The target was a DUF1902 domain-containing protein from Pseudomonadota, with the sequence: MPTGKMIHVKAIWDDEANVWVAESDDIPGLITEASGWERLMEKLRVLIPELLEANGMLEEGTESEIPFHLLGERRETIHYRAA

The starting binder was an antibody Fv, with the sequences: VH: EVQLLESGGGLVQPGGSLRLSCAASGFTFSDYGMSWVRQAPGKGLEWVSSISRIKSRPVYADSVKGRFTISRDNSKNTLYLQMNSLRAEDTAVYYCARIKHDDDVDRSYLDVWGQGTTVTVSS VL: QAVLTQPASLSASPGASASLTCTLRSGLSVVKDVIYWYQQKPGSPPQYLLRYYSDSNKQQGSGVPSRFSGSKDASANAGILLISGLQSEDEADYYCMIEDVDGLVFGGGTKLTVL

The two are predicted to dock like this:
């Protein structure tokens, strides 16, 4: 991973499965799911550093911050009746 | 009635291969994730692998990564576990289990279990 | 370090109560986790008993007697399965489980003997 590059994670709501599905073009192998945003964030906080390390994208033995953006998309329909 | 029935266990030599099957009935198979859990003789439960619904991402315990492959065939209501490069420590009863999502806590657990099939890896 | 630690065995008398602990390793917090419990009798597959998150967010498995209940001891970082009014059929192995980010994790199990 290039130093200082922001990691972009997209989460798309799957209506059939009723979960957020998170993936990233910046992190090979990242795919995970959760029904709630808080749980999805918990998973990403663990999975992102693990996959970066597994892919050889982290320096060994150093501490660093890993900035990332999580962008969610969910389409919904509101049933509505005008008076 | 929800049922899971494992098959394909047996005696195999170290380095060998074996494929386990789990036949599911009594529910819409494609709506659920599925899991394999094993139990060595006289030992506790060890999670082996899980596969989510029809848009599946399989996950594996470190002890089996690269050697075992979980898969499913929704048209046959069947879960599979392909086990390669078997070792003596893989000797266990292998259970098939259905994954249920618990929306109130956003966690998953195993709500239905099969009877198990026995795999023995021995010279 | 094991993720979940359970004592290997526990004995209690019929009619008494048994308190089975499931301790999370350092780095995990029982307060933030959901503790699932399973019972396994000899020769049988495990069966789901219950899970506990909080007193207002808990669930009993289908057909599981109300004498089985869950709780947490935050100071010990442990989930607890309480079995009151012990009966001989409660003699079994009991496993705690959590869903970690990379899959499921079981404790080592506790063999409960009812003497």
């Amino acid at each position: 991973m290039p130093t200082g590059k922001m990691i972009h994670v997209k989460a798309i709501w799957d209506d059939e499965a009723n979960v957020w599905v998170a993936e990233s073009d910046d992190i090979p192998g990242l795919i995970t799911e959760a029904s709630g945003w808080e749980r999805l964030m918990e998973k990403l906080r663990v999975l992102i550093p693990e996959l970066l390390e597994a892919n050889g994208m982290l320096e060994e033995g150093t501490e660093s911050e890993i900035p990332f953006h999580l962008l969610g998309e969910r389409r919904e329909t509101i049933h509505y009746r005008a008076a | 009635e929800v049922q899971l029935l494992e098959s394909g266990g047996g005696l195999v030599q170290p380095g060998g291969s074996l494929r386990l099957s789990c036949a599911a009935s009594g529910f819409t198979f494609s709506d659920y994730g599925m899991s394999w859990v094993r139990q060595a003789p006289g030992k506790g439960l060890e999670w082996v692998s899980s596969i989510s619904r029809i848009k599946s991402r399989p996950v594996y315990a470190d002890s089996v990564k690269g050697r075992f492959t979980i898969s499913r065939d929704n048209s046959k209501n069947t879960l599979y576990l392909q086990m390669n490069s078997l070792r003596a420590e893989d000797t266990a009863v292998y259970y098939c289990a259905r994954i249920k999502h618990d929306d109130d806590v956003d966690r998953s657990y195993l709500d239905v279990w099969g009877q198990g099939t026995t795999v023995t890896v021995s010279s | 370090q094991a993720v979940l630690t359970q004592p290997a065995s526990l004995s209690a008398s019929p009619g008494a109560s048994a308190s089975l602990t499931c301790t999370l390793r350092s780095g995990l917090s029982v307060v933030k986790d959901v503790i699932y419990w399973y019972q396994q009798k000899p020769g049988s597959p495990p069966q789901y008993l219950l899970r506990y998150y909080s007193d207002s967010n808990k669930q009993q498995g289908s057909g599981v007697p109300s004498r089985f209940s869950g709780s947490k001891d935050a100071s010990a970082n442990a989930g607890i399965l309480l079995i009151s009014g012990l009966q001989s059929e409660d003699e079994a192995d009991y496993y705690c489980m959590i869903e970690d980010v990379d899959g499921l994790v079981f404790g080592g199990g506790t063999k409960l003997t009812v003497l």

The site combined strand and loop residues, from Asp14 to Gly36, with a helical face running from Arg39 to Leu47. The VH loops lay mainly over the former, and CDR-L3 met the helix. Binder residues are marked VH or VL, unmarked residues belong to the target, and numbering is sequential along each chain. Nothing was assayed, and all structures and effects on binding were computed predictions. Each step modified the working design, the best variant up to that point.

The first step combined VH D103L and R107W in CDR-H3. VH Asp103 grazed Ser35, while VH Arg107 lay against Arg39 despite their like charges. The variant was predicted to be a worse binder than the starting design and was set aside. It could not be placed reliably on the target, leaving the cause unclear.

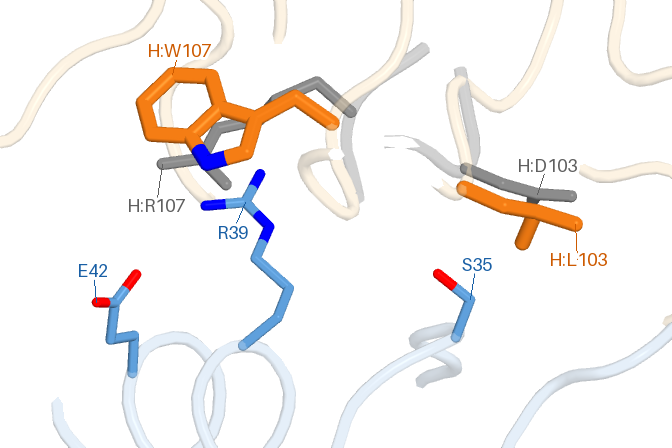
VH D103L and R107W are shown near Ser35, Arg39 and Glu42, with old side chains gray, new ones orange and target residues blue. The close-ups each come from a single predicted structure, whose polar contacts are dashed; a bond that most other predictions lack is treated as absent in the text.

Next, VH D106R was paired with VL E99L. VH Asp106 hydrogen-bonded to Ser35 and the backbone of Ser35 and Gly36, and VL Glu99 held Arg39 through a salt bridge and a backbone hydrogen bond. The pair made for a worse predicted binder. No dependable complex emerged, but removing two acids near Arg39 while adding a positive charge was plausibly unfavorable.

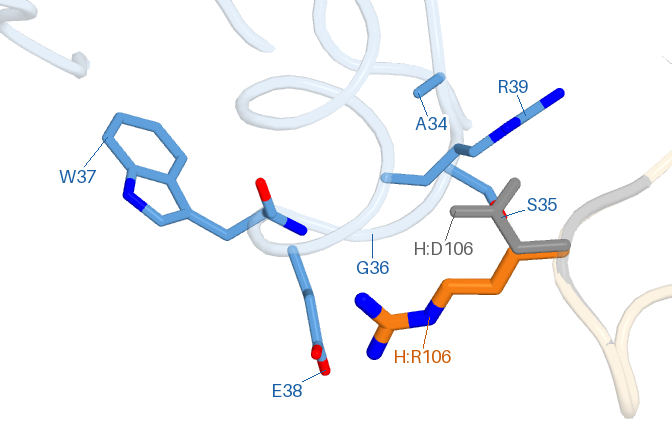
VH D106R is overlaid on the working design's pose beside Ser35, Gly36 and Arg39.

The third step introduced VH R57H and D103Y. In CDR-H2, VH Arg57 touched Ile31 and hydrogen-bonded to the Gly29 backbone, whereas VH Asp103 scarcely reached Ser35. Together the mutations greatly raised predicted affinity, and both were carried forward. VH His57 kept the Ile31 contact, and VH Tyr103 rested against Asn18 and Ser35 while hydrogen-bonding to the Ala17 backbone. VH Lys55 also gained a salt bridge to Glu23, and VH Asp106 a contact with Ala34. The tyrosine's reach offered an explanation, although neither mutation was tested alone.

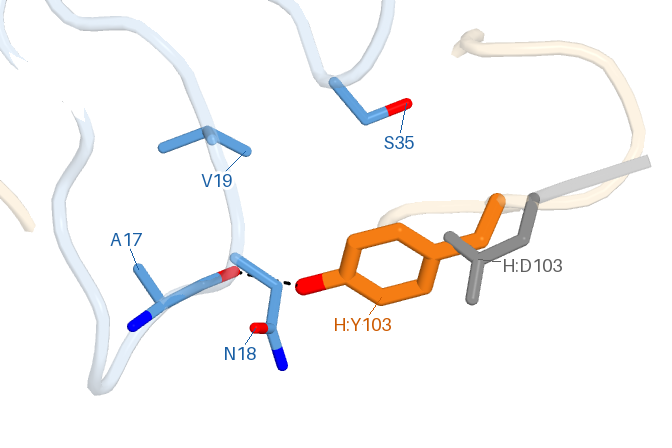
VH D103Y is shown with Ala17, Asn18, Val19 and Ser35.

VH D106V then replaced the aspartate that bonded to Ser35 and Gly36 and touched Ala34 and Arg39. It was predicted to be highly detrimental to binding and was dropped. The pose was uncertain, but a valine side chain cannot form hydrogen bonds and probably left this polar loop without a partner.

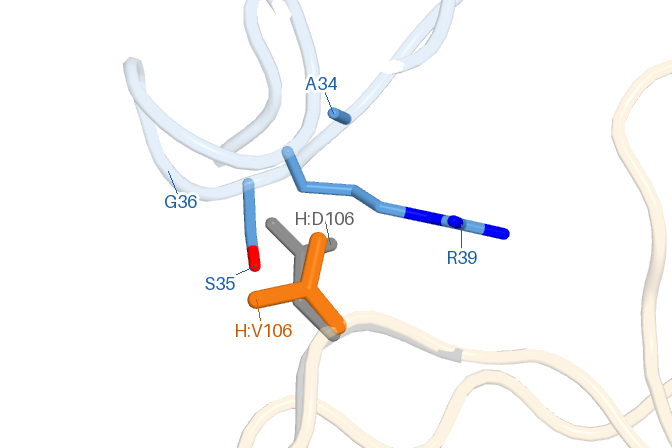
VH D106V is superimposed on the working design's pose near Ala34, Ser35, Gly36 and Arg39.

VH R107E reversed the charge of the arginine lying against Arg39. This was expected to weaken binding greatly, and the arginine stayed. With no reliable geometry, the loss went unexplained, although it cautioned against assuming that neighboring like charges need correcting. Arginines can stack through their flat guanidinium groups.

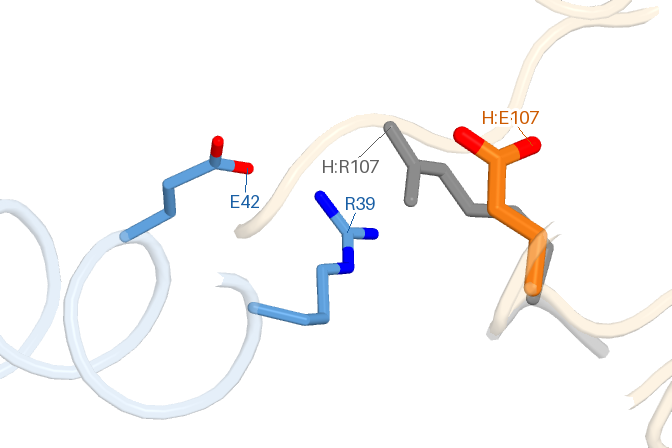
VH R107E is shown beside Arg39 and Glu42.

The sixth step made two conservative mutations in CDR-H2, VH S52T and I54V. VH Ser52 had no persistent target contact, and VH Ile54 leaned on Asp14 and Val21. The variant was modelled as a stronger binder and became the working design. VH Thr52 brushed Glu33, VH Val54 retained both contacts, and VH Lys55 now reached Val21. The loop may have settled more comfortably against the strands, through either mutation or both.

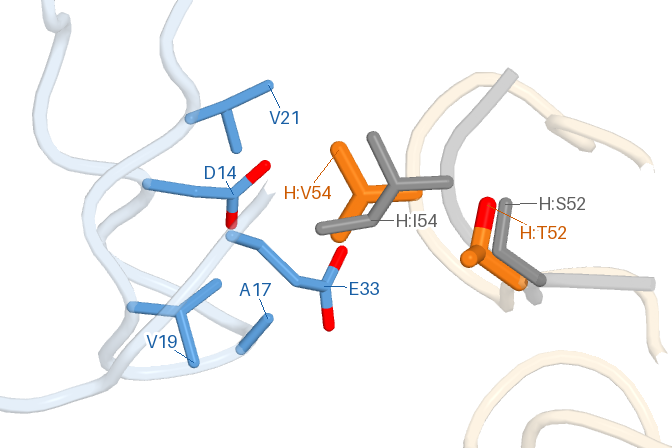
VH S52T and I54V are shown with Asp14, Val21 and Glu33.

VH T52S was then combined with VH Y103P. The threonine lightly touched Glu33, and the tyrosine spanned Ala17, Asn18 and Ser35. The result was a worse predicted binder than the working design and was discarded. VH Ser52 still brushed Glu33, but VH Pro103 only grazed Ser35, and VH Lys55 left Val21. Losing the tyrosine's packing and hydrogen bond seemed the likelier cause, though the reversion could have contributed.

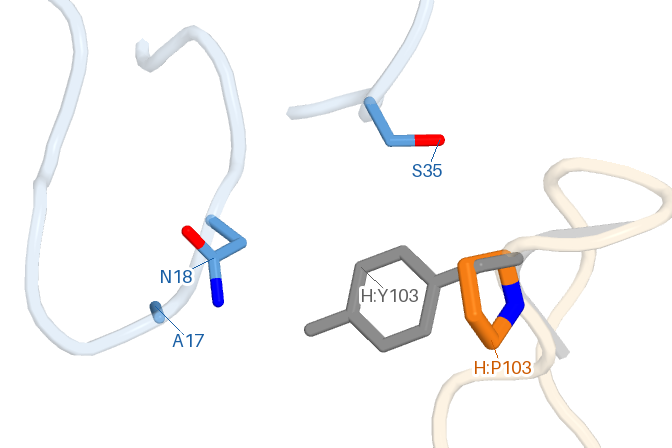
VH Y103P is shown near Ala17, Asn18 and Ser35.

VH D106W put a large aromatic group in place of the aspartate bonded to Ser35 and Gly36. It made for a far worse computed binder and was not kept. No trustworthy pose was found; the indole presumably could neither fit the space nor accept the same hydrogen bonds.

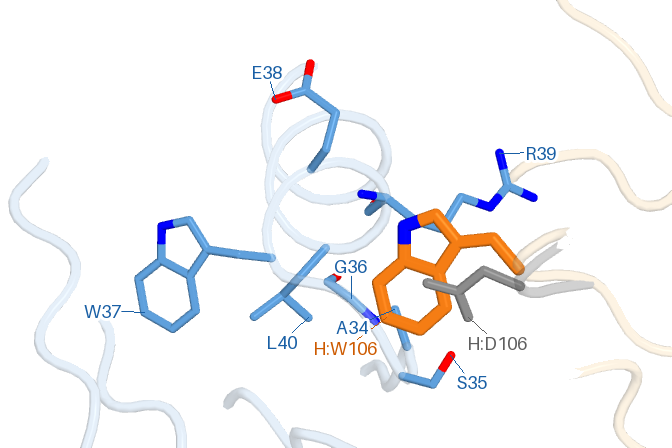
VH D106W is overlaid on the working design's pose along Ala34 to Leu40.

The ninth step exchanged two arginines through VH R53L and R107Y. VH Arg53 had rested on Ala17, and VH Arg107 on Arg39. Introducing the pair lowered predicted affinity, so neither was retained. VH Leu53 and VH Tyr107 touched the same partners, and the like-charge pairing was gone, so the contacts did not account for the decline.

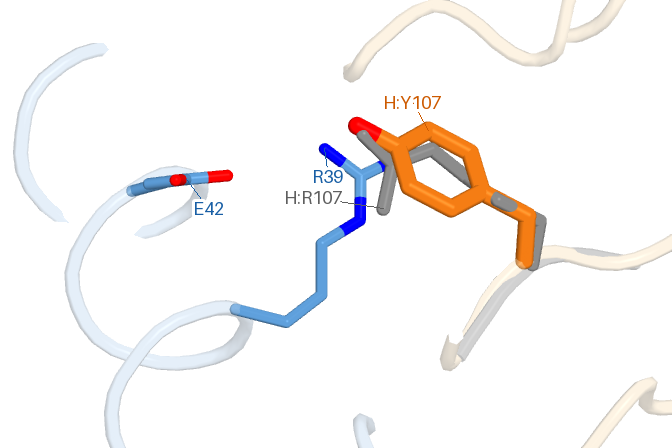
VH R107Y is shown with Arg39 and Glu42.

VH R53L was next made alone, again replacing the arginine beside Ala17. It was predicted to be strongly detrimental and was rejected. The leucine still met Ala17, and VH Val54 added a contact with Glu33. The arginine's charge may have suited a surface bearing Asp14, Glu16 and Glu33. Because the preceding pair had fared less poorly, VH Tyr107 might have offset part of the loss.

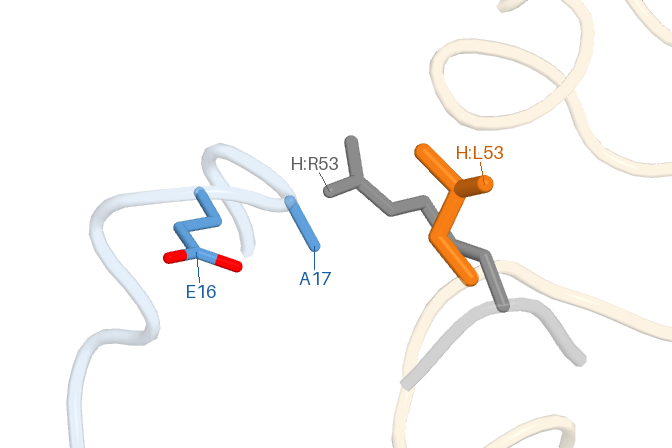
VH R53L is shown beside Glu16 and Ala17.

VH Y103F and VL E99S followed. The tyrosine hydrogen-bonded to the Ala17 backbone, and the glutamate by now formed salt bridges with both Arg39 and Lys43. The pair was expected to weaken binding substantially and was not adopted. VH Phe103 preserved the packing against Asn18 and Ser35 without the hydrogen bond, while VL Ser99 kept only the backbone bond to Arg39. Either loss of polar contact could have been responsible.

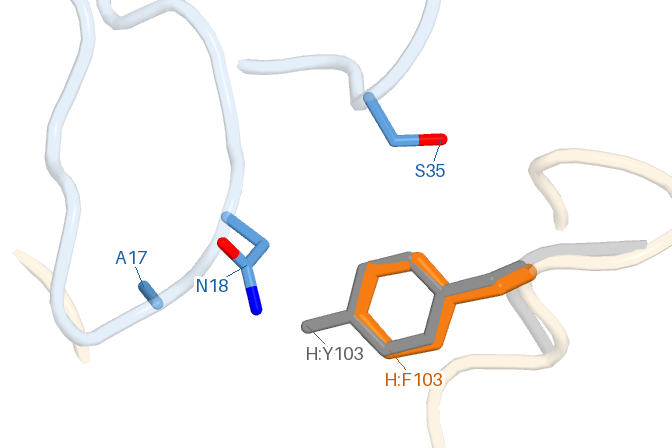
VH Y103F is shown with Ala17, Asn18 and Ser35.

In the twelfth step, VH D106Q substituted a longer, neutral amide for the aspartate at the Ser35–Gly36 loop. The variant was a much weaker predicted binder, and the working design stood. Its placement was unresolved. Taken with valine, tryptophan and arginine, glutamine suggested that this position needed the aspartate's short reach, its charge, or both.

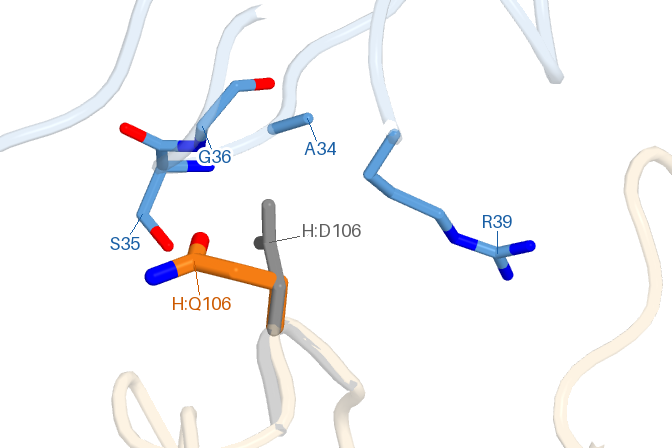
VH D106Q is superimposed on the working design's pose near Ser35, Gly36 and Arg39.

VL E99W and V101M enlarged two CDR-L3 residues facing the helix. VL Glu99 paired with Arg39 and Lys43, and VL Val101 nestled against Lys43, Val46 and Leu47. The variant was computed to be a far worse binder and was abandoned. It yielded no credible pose, so lost salt bridges and crowding at the helix remained only possible explanations.

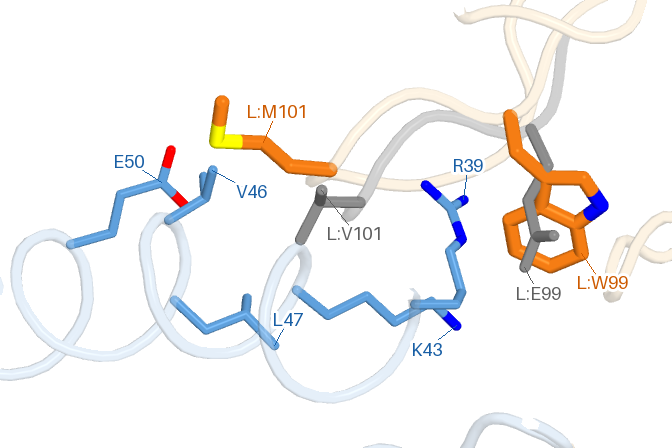
VL E99W and V101M are overlaid on the working design's pose beside Arg39, Lys43, Val46 and Leu47.

VL G103R placed a long, basic side chain at a CDR-L3 glycine that had no lasting target contact. It made for a better predicted binder and was carried forward. The arginine made no stable contact either, but its neighbor VL Asp102 lost its proximity to the like-charged Glu50, hydrogen-bonded to Thr32 and took over the Lys43 salt bridge from VL Glu99. VH His57 also gained a hydrogen bond to the Ile31 backbone. The benefit thus appeared indirect, perhaps arising from a changed loop conformation.

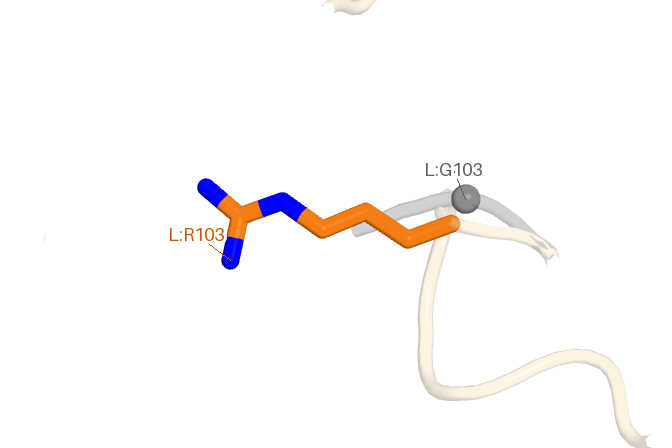
VL G103R is shown with no target residue near enough to be drawn.

The fifteenth step joined VH Y103T to VL D102N. The tyrosine contacted Ala17, Asn18 and Ser35, and the aspartate engaged Thr32 and Lys43. These mutations sharply lowered modelled affinity and were dropped. VH Thr103 reached only Ser35, and VL Asn102 offered just a hydrogen bond to Lys43. Contacts in CDR-H2 also shifted, with VH Arg53 leaving Ala17 for Asp14 and Glu33, and VH Lys55 losing packing against Val21 and Glu23. The missing ring and missing charge may both have mattered.

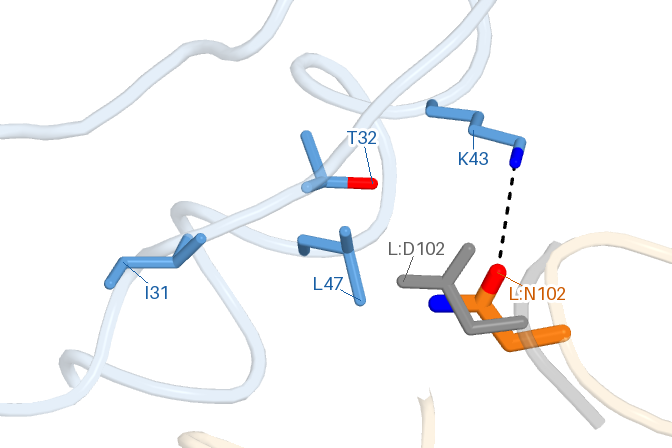
VL D102N is shown with Ile31, Thr32, Lys43 and Leu47.

VH T52N and R107E altered the threonine that skimmed Glu33 and the arginine adjoining Arg39. The combination was predicted to be very detrimental and was not retained. No binding mode could be assigned. Since VH R107E had already been costly alone, little could be inferred about the asparagine.

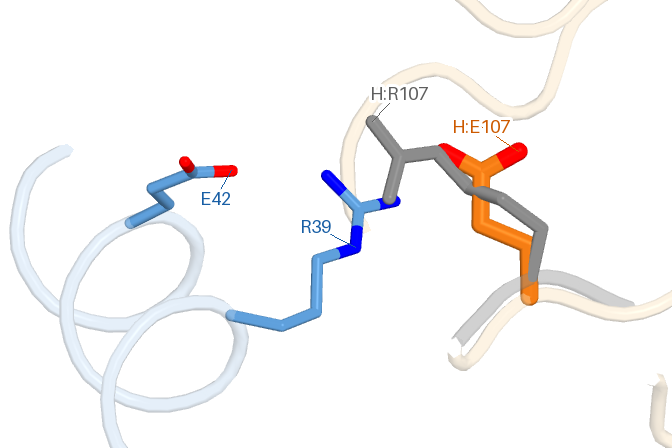
VH R107E is overlaid on the working design's pose near Arg39 and Glu42.

VH R107W was then made by itself, replacing the same arginine against Arg39. It was expected to weaken binding markedly and was set aside. The tryptophan still lay on Arg39, VH Asp106 gained a backbone hydrogen bond to that residue, and VL Glu99 recovered its Lys43 salt bridge, while VH His57 lost its bond to Ile31. These mixed changes did not readily explain so large a decline.

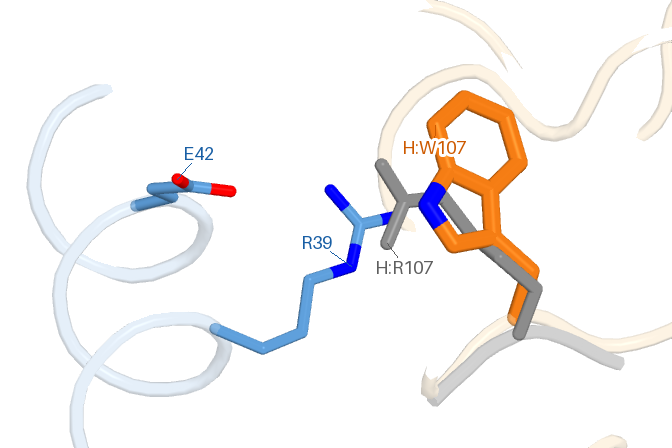
VH R107W is shown beside Arg39 and Glu42.

The best design of the series came from the fourteenth step and carried VH S52T, I54V, R57H and D103Y with VL G103R. It was predicted to bind far better than the start, and its interface was modelled with confidence. Its sequences were: VH: EVQLLESGGGLVQPGGSLRLSCAASGFTFSDYGMSWVRQAPGKGLEWVSSITRVKSHPVYADSVKGRFTISRDNSKNTLYLQMNSLRAEDTAVYYCARIKHDYDVDRSYLDVWGQGTTVTVSS VL: QAVLTQPASLSASPGASASLTCTLRSGLSVVKDVIYWYQQKPGSPPQYLLRYYSDSNKQQGSGVPSRFSGSKDASANAGILLISGLQSEDEADYYCMIEDVDRLVFGGGTKLTVL

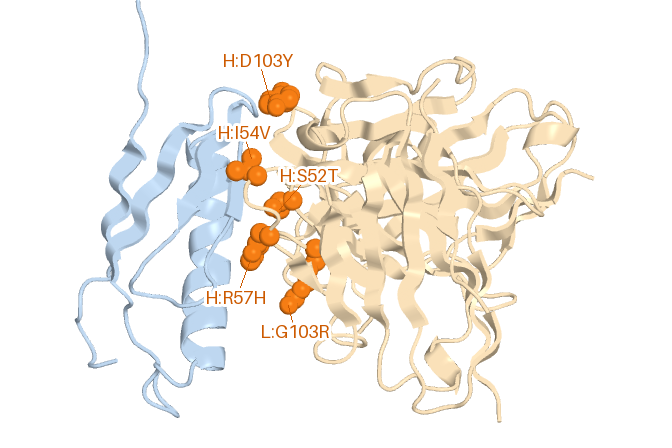
The final complex is shown with the target pale blue, the binder pale orange and side chains that differ from the start as orange spheres.

Overall, the predictions favored a short, acidic side chain at VH 106, where aspartate bonded to the Ser35–Gly36 loop and every replacement fared worse. They also favored arginine over leucine at VH 53, and arginine over glutamate or tryptophan at VH 107 despite the nearby Arg39, with tyrosine there unresolved. Paired mutations gave less direct support to tyrosine at VH 103, spanning Ala17, Asn18 and Ser35, to acids at VL 99 and VL 102 facing Arg39 and Lys43, and to a compact hydrophobic residue at VL 101. VH Thr52, VH Val54 and VH His57 belonged to the preferred combinations, and VL Arg103 appeared to help without a steady contact of its own. The changes to avoid, on these predictions, were neutralizing the acids at VH 106, VL 99 and VL 102, trimming VH Tyr103, and placing tryptophan beside Arg39.